# Antibody Fv mutants against an Amycolatopsis DUF1876 domain-containing protein

Target, the DUF1876 domain-containing protein from Amycolatopsis: MTQQTRNWQFDVTMDHEPRRTRAQIVLRAPEGYEFSGVGLAHRSGPARVSGYLALGRAMSDLTEELLEAAMIELEVEADRVWSS

Starting Fv, numbered sequentially along each chain: VH: EVQLQQSGPELVQPGASVKISCKTSGYSYLVLKYHWVKQSHGKSLEWIGGINDFSGFASYKQSFKDKATLTVDKSSSTAYMELNSLTSEDSAVYYCATDLLEYWGQGTLVTVSA VL: DILLTQSPAILSVSPGERVSFSCRASQSVSDYLHWFQQRINGSPRLLIEYASFPASGIPSRFSGSGSGTDFTLTINSVESEDIADYYCQQSKSSPVTFGSGTKLEIK

Computed backbone of the complex, before any changes:
């Protein structure tokens, strides 16, 4: 029995706008499913700080989408077991 | 400038279905999440669900799970919401909005005749 | 679901007065709380994102504060164009929820 490694890929885009930074993350599962998250932060200090905050908010948004997808899959599996 | 243009008002009979469109222009980012919001006359805003135009993944508020179906056509920058089995309680203005509810459509009035 | 309670239901003030809108969440939403304006016959308009950051093009008289469960939207000097309904909205947890709204009336 060999261990199977399955790579997931993050693609992060940072858009530095005059008043804000917008971060966007696309997460690609090896099976071809894709998820995304978006975060915004005002530019009120060093550009690096708004970048970190926007990215952190994008990660939180992506996390919510992933958890919601997992909950949907668990409901489908529960319905299948219950109905069979 | 980001604009969301919704399809026009609908007057329908009970039991019918309606499909509302939401076309986005001026949005240049790779991924756009569409959100749909219901506003009954004189009432607050109620989130229906959202759809990721990149993945096609849709999620719904539990109370709308059997009422609404969200789809998207990324090539035409258009999101759709279909409402089925309409009753007078579905009479409302329906909005589409972008990620983080930053930009909103003009709203689509749906009236279910009594 | 996270319940957002807005108070009061109606605010009636004169032009130039300072007014504050309250929003209380049933559990912590951290700073994932946003404010919207809806004028009569209009679509909602984002005013404040992430509790305290004005959206693009929002007049400086609008400000927001708070975190966790208690949030405030403030108009420093109310103008006649500010006649509208004001809603808070949380994005911490699915489903997205809105407050019941506060109507601002100008004498």

All structures and effects on binding were computed, not measured.

## VH Y29I, VH L100K, VL F53S

The first mutant combined Y to I at VH position 29, L to K at VH 100 and F to S at VL 53. It was predicted to bind worse than the starting design. VH Y29 had hydrogen-bonded to target E17 and lain against D15 and R22, while VH L100 and VL F53 had covered target L40 and H42. The mutant could not be placed reliably, leaving the cause unresolved.

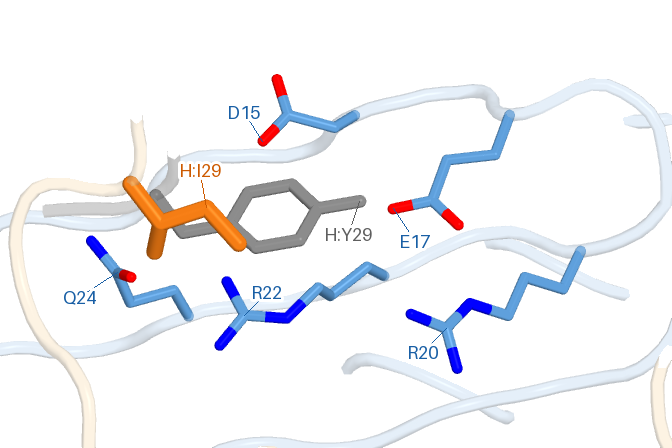
VH Y29I near target E17, R22 and Q24, with the old side chain gray, the new one orange and target residues blue. Each close-up shows one of several predicted models, with close polar atoms joined by dashes; the discussion ignores those that don't recur across predictions.

## VH S55N, VH S59M, VH L100N

With S to N at VH position 55, S to M at VH 59 and L to N at VH 100, computed binding went up. In CDR-H2, serine 55 had merely rested on target E34, whereas the longer asparagine hydrogen-bonded to the E34 backbone and to E65, linking a strand and a helix. This plausibly drove the gain. VH M59 touched target E68 without serine's hydrogen bond, and VH N100 still met target L40. This mutant became the working design.

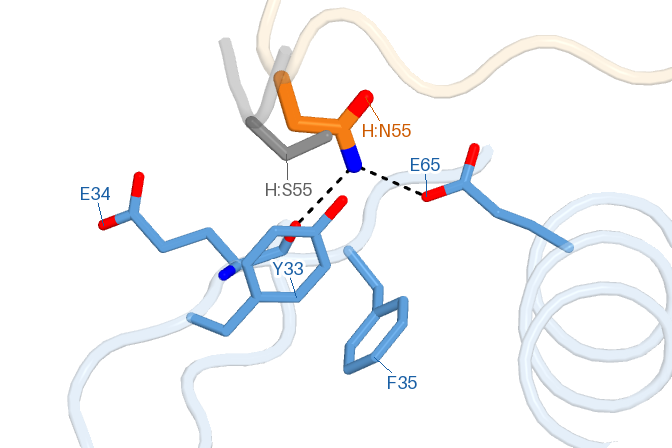
VH S55N near target Y33, E34, F35 and E65.

## VH L30V, VH K33S, VH N55F

Swapping L to V at VH position 30, K to S at VH 33 and N to F at VH 55 gave much lower predicted affinity. Serine lost the lysine's salt bridge to target D61, and phenylalanine could not replace the asparagine's hydrogen bonds. A new backbone hydrogen bond from VH V30 to target Q24 apparently did not compensate.

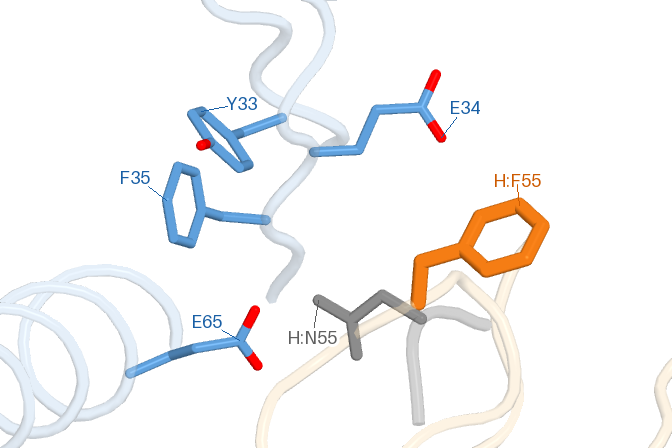
VH N55F near target Y33, E34, F35 and E65.

## VH Y29F, VL F53L, VL P54T

Together, Y to F at VH position 29, F to L at VL 53 and P to T at VL 54 were expected to reduce affinity. Lacking the hydroxyl, VH F29 touched target E17 and R22 but lost the E17 hydrogen bond, a possible cause. VL L53 still covered target H42, and the backbone hydrogen bond at VL 54 moved from target R19 to H42.

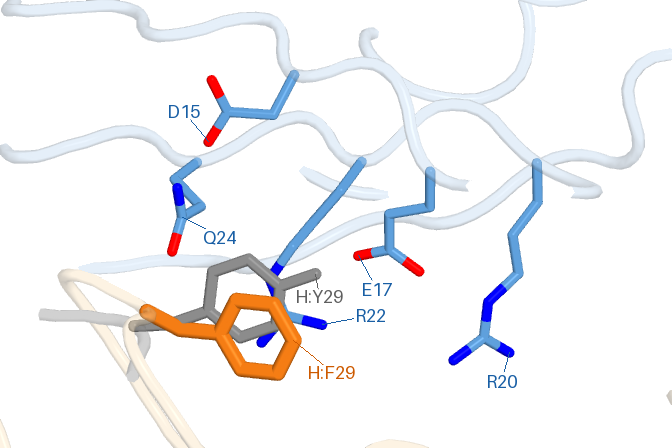
VH Y29F near target D15, E17 and R22.

## VH Y27G, VH Y29R, VH E102D

The swaps Y to G at VH position 27, Y to R at VH 29 and E to D at VH 102 were predicted to be highly damaging. Glycine gave up a hydrogen bond to target R22. Arginine lost the bond to target E17 and brought positive charge beside R20 and R22, probably causing repulsion. VH D102 kept the salt bridge to target R20.

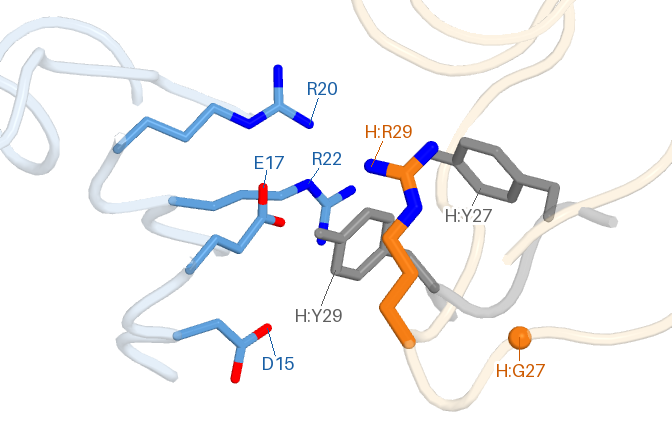
VH Y29R and Y27G near target E17, R20 and R22.

## VH Y29D, VH K33H, VH F57W

For Y to D at VH position 29, K to H at VH 33 and F to W at VH 57, computed binding fell sharply. The old residues had bonded to target E17, paired with D61 and covered the helical face from E65 to I72, respectively. No dependable pose emerged to show which change mattered.

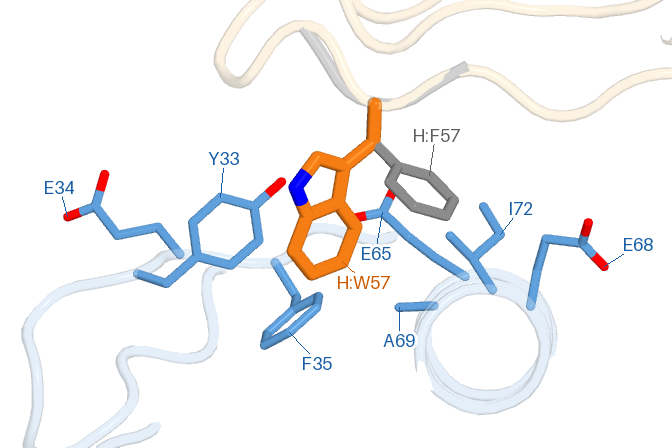
VH F57W, laid onto the earlier design's pose, near target E65, E68, A69 and I72.

## VH N52T, VL Y50H, VL S94A

A mutant with N to T at VH position 52, Y to H at VL 50 and S to A at VL 94 was predicted to be tolerated. Threonine lost the hydrogen bonds to target S36 and E65, but histidine preserved a ring against R57, and alanine's backbone bonded to E64. These changes may have balanced. The working design was retained.

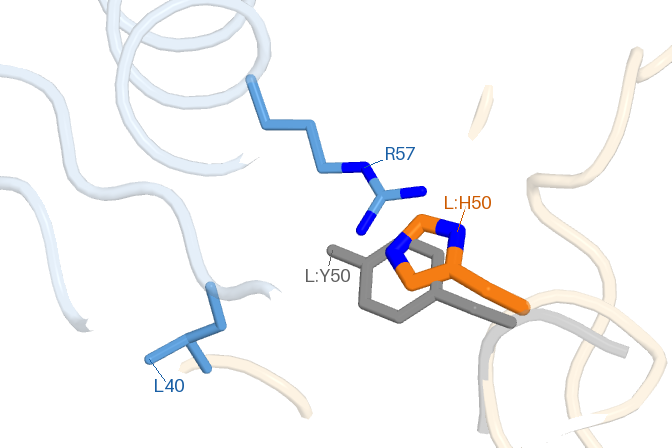
VL Y50H near target L40 and R57.

## VH L30T, VH F54I, VL Y50A

Combining L to T at VH position 30, F to I at VH 54 and Y to A at VL 50 gave far lower predicted affinity. Threonine gained a hydrogen bond to target Q24, and isoleucine kept the contacts with V26 and E34. Alanine, however, no longer reached target R57, suggesting that the lost ring was costly.

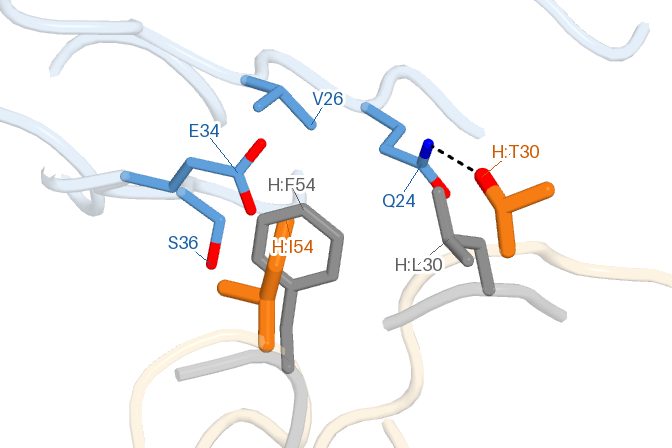
VH F54I and L30T near target Q24, V26, E34 and S36.

## VH Y29N, VL Y32F, VL F53Y

With Y to N at VH position 29, Y to F at VL 32 and F to Y at VL 53, the Fv was predicted to bind much worse. Its pose was too uncertain to interpret. The VL swaps only removed or added a hydroxyl, so suspicion fell on losing the VH ring beside target E17 and R22.

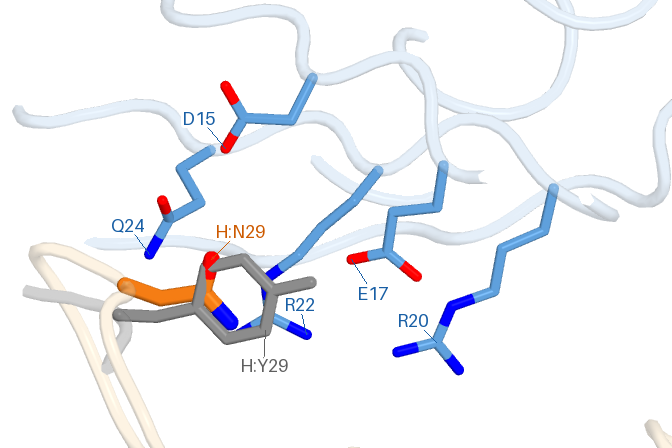
VH Y29N near target D15, E17 and R22.

## VH M59Y, VL S56T, VL S93H

Computed binding went down steeply with M to Y at VH position 59, S to T at VL 56 and S to H at VL 93. Tyrosine still met target E68, threonine gained a hydrogen bond to R19, and histidine lost only a marginal contact with E64. These contacts did not explain the drop.

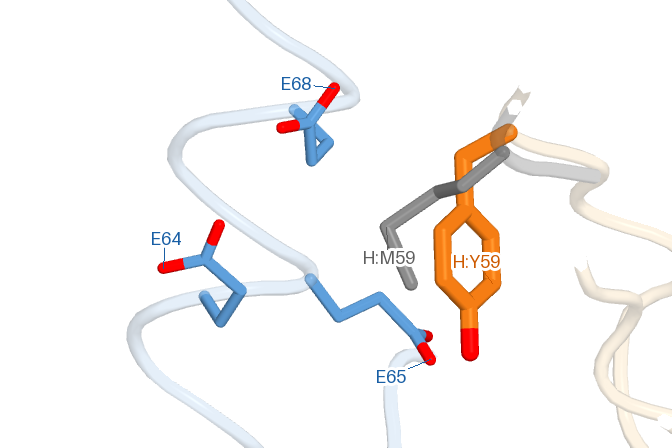
VH M59Y near target E64, E65 and E68.

## VH Y29H, VH V31F, VL Y50W

The swaps Y to H at VH position 29, V to F at VH 31 and Y to W at VL 50 lowered predicted affinity. Histidine hydrogen-bonded to target D15 and E17, phenylalanine traded contact with V38 for G37, and tryptophan stayed on R57. The larger rings may have disturbed the fit, since VH N52 lost its bond to target E65.

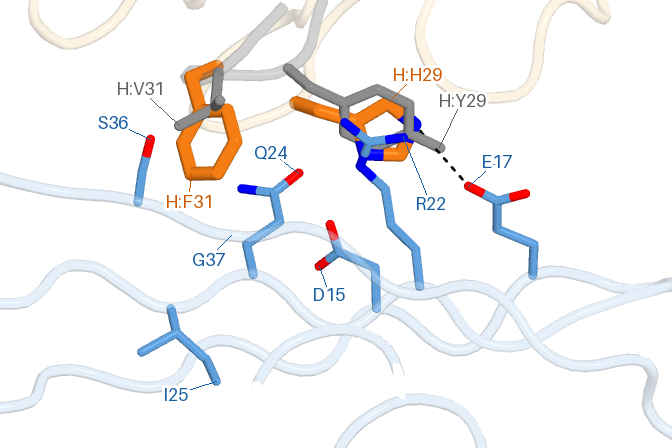
VH V31F and Y29H near target D15, E17, R22, Q24 and S36.

## VH F57L, VL Y32E, VL Y50F

After F to L at VH position 57, Y to E at VL 32 and Y to F at VL 50, computed binding was essentially unchanged. Leucine covered less of the target helix, retaining only E65. Glutamate turned a glancing contact with target R57 into a salt bridge, perhaps compensating, and phenylalanine also lay against R57. The mutant was not adopted.

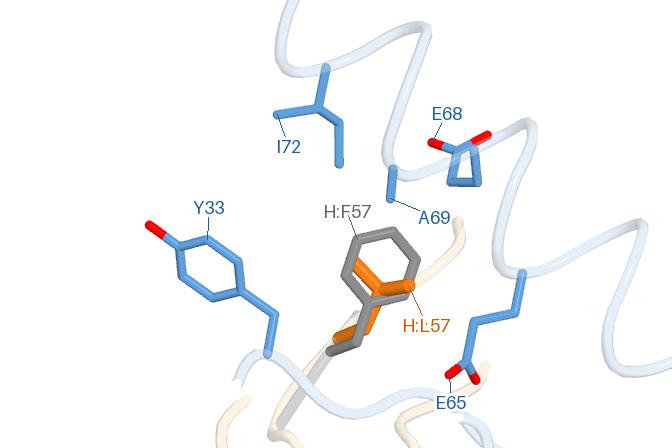
VH F57L near target E65, E68, A69 and I72.

## VH Y27F, VL F53Y, VL S56R

Predicted affinity held steady with Y to F at VH position 27, F to Y at VL 53 and S to R at VL 56. The hydrogen bond from VH 27 to target R22 vanished, suggesting it was dispensable, although VH D99 now paired with R22. VL Y53 remained on target H42, and VL R56 only grazed R19. The working design stood.

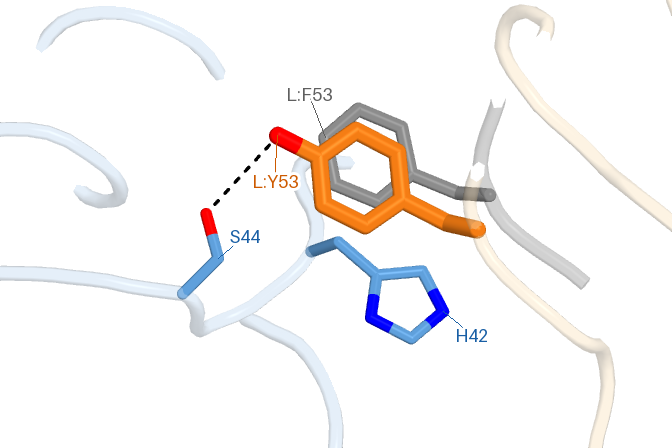
VL F53Y near target H42 and S44.

## VH N52H, VH N55Y, VH N100I

A mutant carrying N to H at VH position 52, N to Y at VH 55 and N to I at VH 100 was predicted to bind worse. Both new rings made only faint contact, and the asparagines' hydrogen bonds to target E34, S36 and E65 disappeared. Isoleucine still touched target L40, so the CDR-H2 losses seemed the likelier cause.

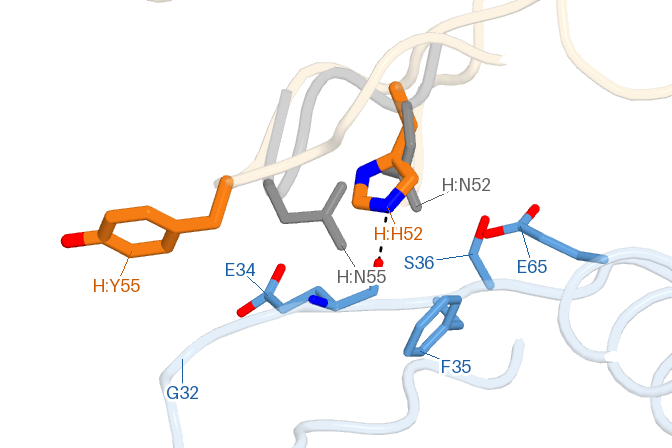
VH N55Y and N52H near target E34, S36 and E65, with the old binder laid onto the new pose.

## VH F57N, VL Y32Q, VL Y50W

Introducing F to N at VH position 57, Y to Q at VL 32 and Y to W at VL 50 was expected to reduce affinity. Asparagine hydrogen-bonded to target E65 but left E68, A69 and I72. Glutamine bonded to target R57, while tryptophan shifted from R57 to L40, A41 and H42. The new polar bonds apparently did not offset the altered packing.

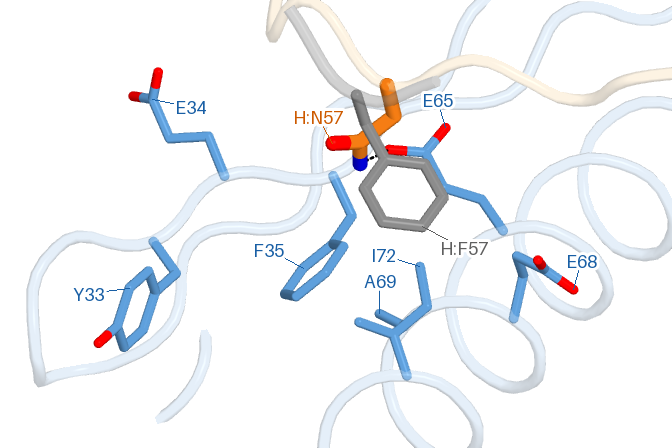
VH F57N near target E65, E68, A69 and I72.

## VH F54L, VH F57L, VH M59S

The swaps F to L at VH position 54, F to L at VH 57 and M back to S at VH 59 were predicted to be advantageous. VH L54 kept target V26 and E34, VH L57 touched E65 and A69 but not E68 or I72, and VH S59 still met E68. Smaller side chains may have seated CDR-H2 more comfortably, though no added contact explained the gain. This became the working design.

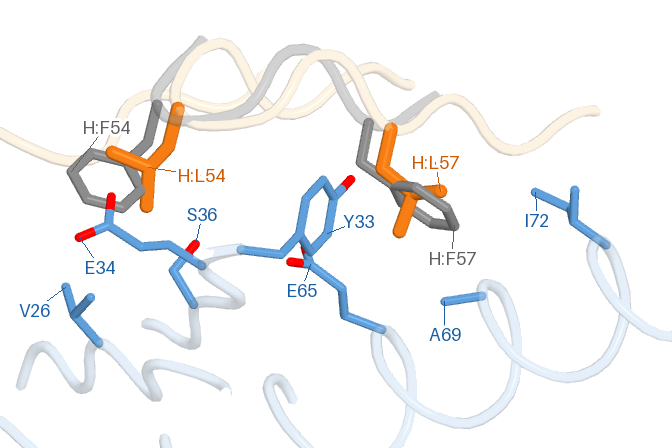
VH F57L and F54L near target V26, E34, E65 and A69.

## VH Y29T, VH A58L, VL Y50F

With Y to T at VH position 29, A to L at VH 58 and Y to F at VL 50, computed binding went down. Threonine lost target E17 and R22 and only brushed Q24. Leucine stayed peripheral near target E68, and phenylalanine kept R57, making the VH 29 swap the likeliest cause.

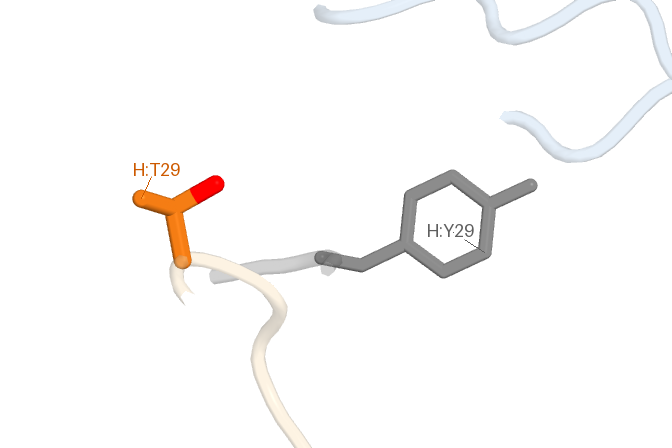
VH Y29T, with the old binder laid onto the new pose and no target residue close enough to draw.

## Final design and target preferences

The best design carried VH L54, N55, L57 and N100, with VL unchanged: VH: EVQLQQSGPELVQPGASVKISCKTSGYSYLVLKYHWVKQSHGKSLEWIGGINDLNGLASYKQSFKDKATLTVDKSSSTAYMELNSLTSEDSAVYYCATDNLEYWGQGTLVTVSA VL: DILLTQSPAILSVSPGERVSFSCRASQSVSDYLHWFQQRINGSPRLLIEYASFPASGIPSRFSGSGSGTDFTLTINSVESEDIADYYCQQSKSSPVTFGSGTKLEIK

It was predicted to bind far better than the starting Fv, with moderate confidence in the modelled interface.

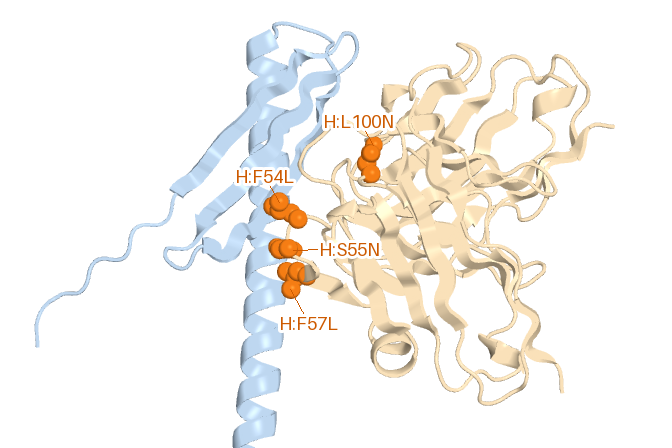
The final complex, with the target pale blue, the binder pale orange and side chains differing from the start as orange spheres.

Because swaps were always combined, preferences at single positions remained inferences. The predictions favored tyrosine at VH 29, bonding to target E17 and lying on R22; every mutant that replaced it fared worse. They also favored compact hydrogen-bonding side chains between the target's E34–S36 strand and E65, especially asparagine at VH 55, supported by VH N52. Leucine sufficed at VH 54 and 57, against target V26 and A69. VH V31 lay along target Q24, S36 and V38, and VH N100 met L40.

Acidic VH E102 and VL D31 paired with target R20 and R57, while single rings at VL 50 and 53 suited R57 and H42. The predictions argued against aromatics at VH 55, positive charge at VH 29, removal of VH K33, tryptophan or asparagine at VH 57, and alanine or tryptophan at VL 50.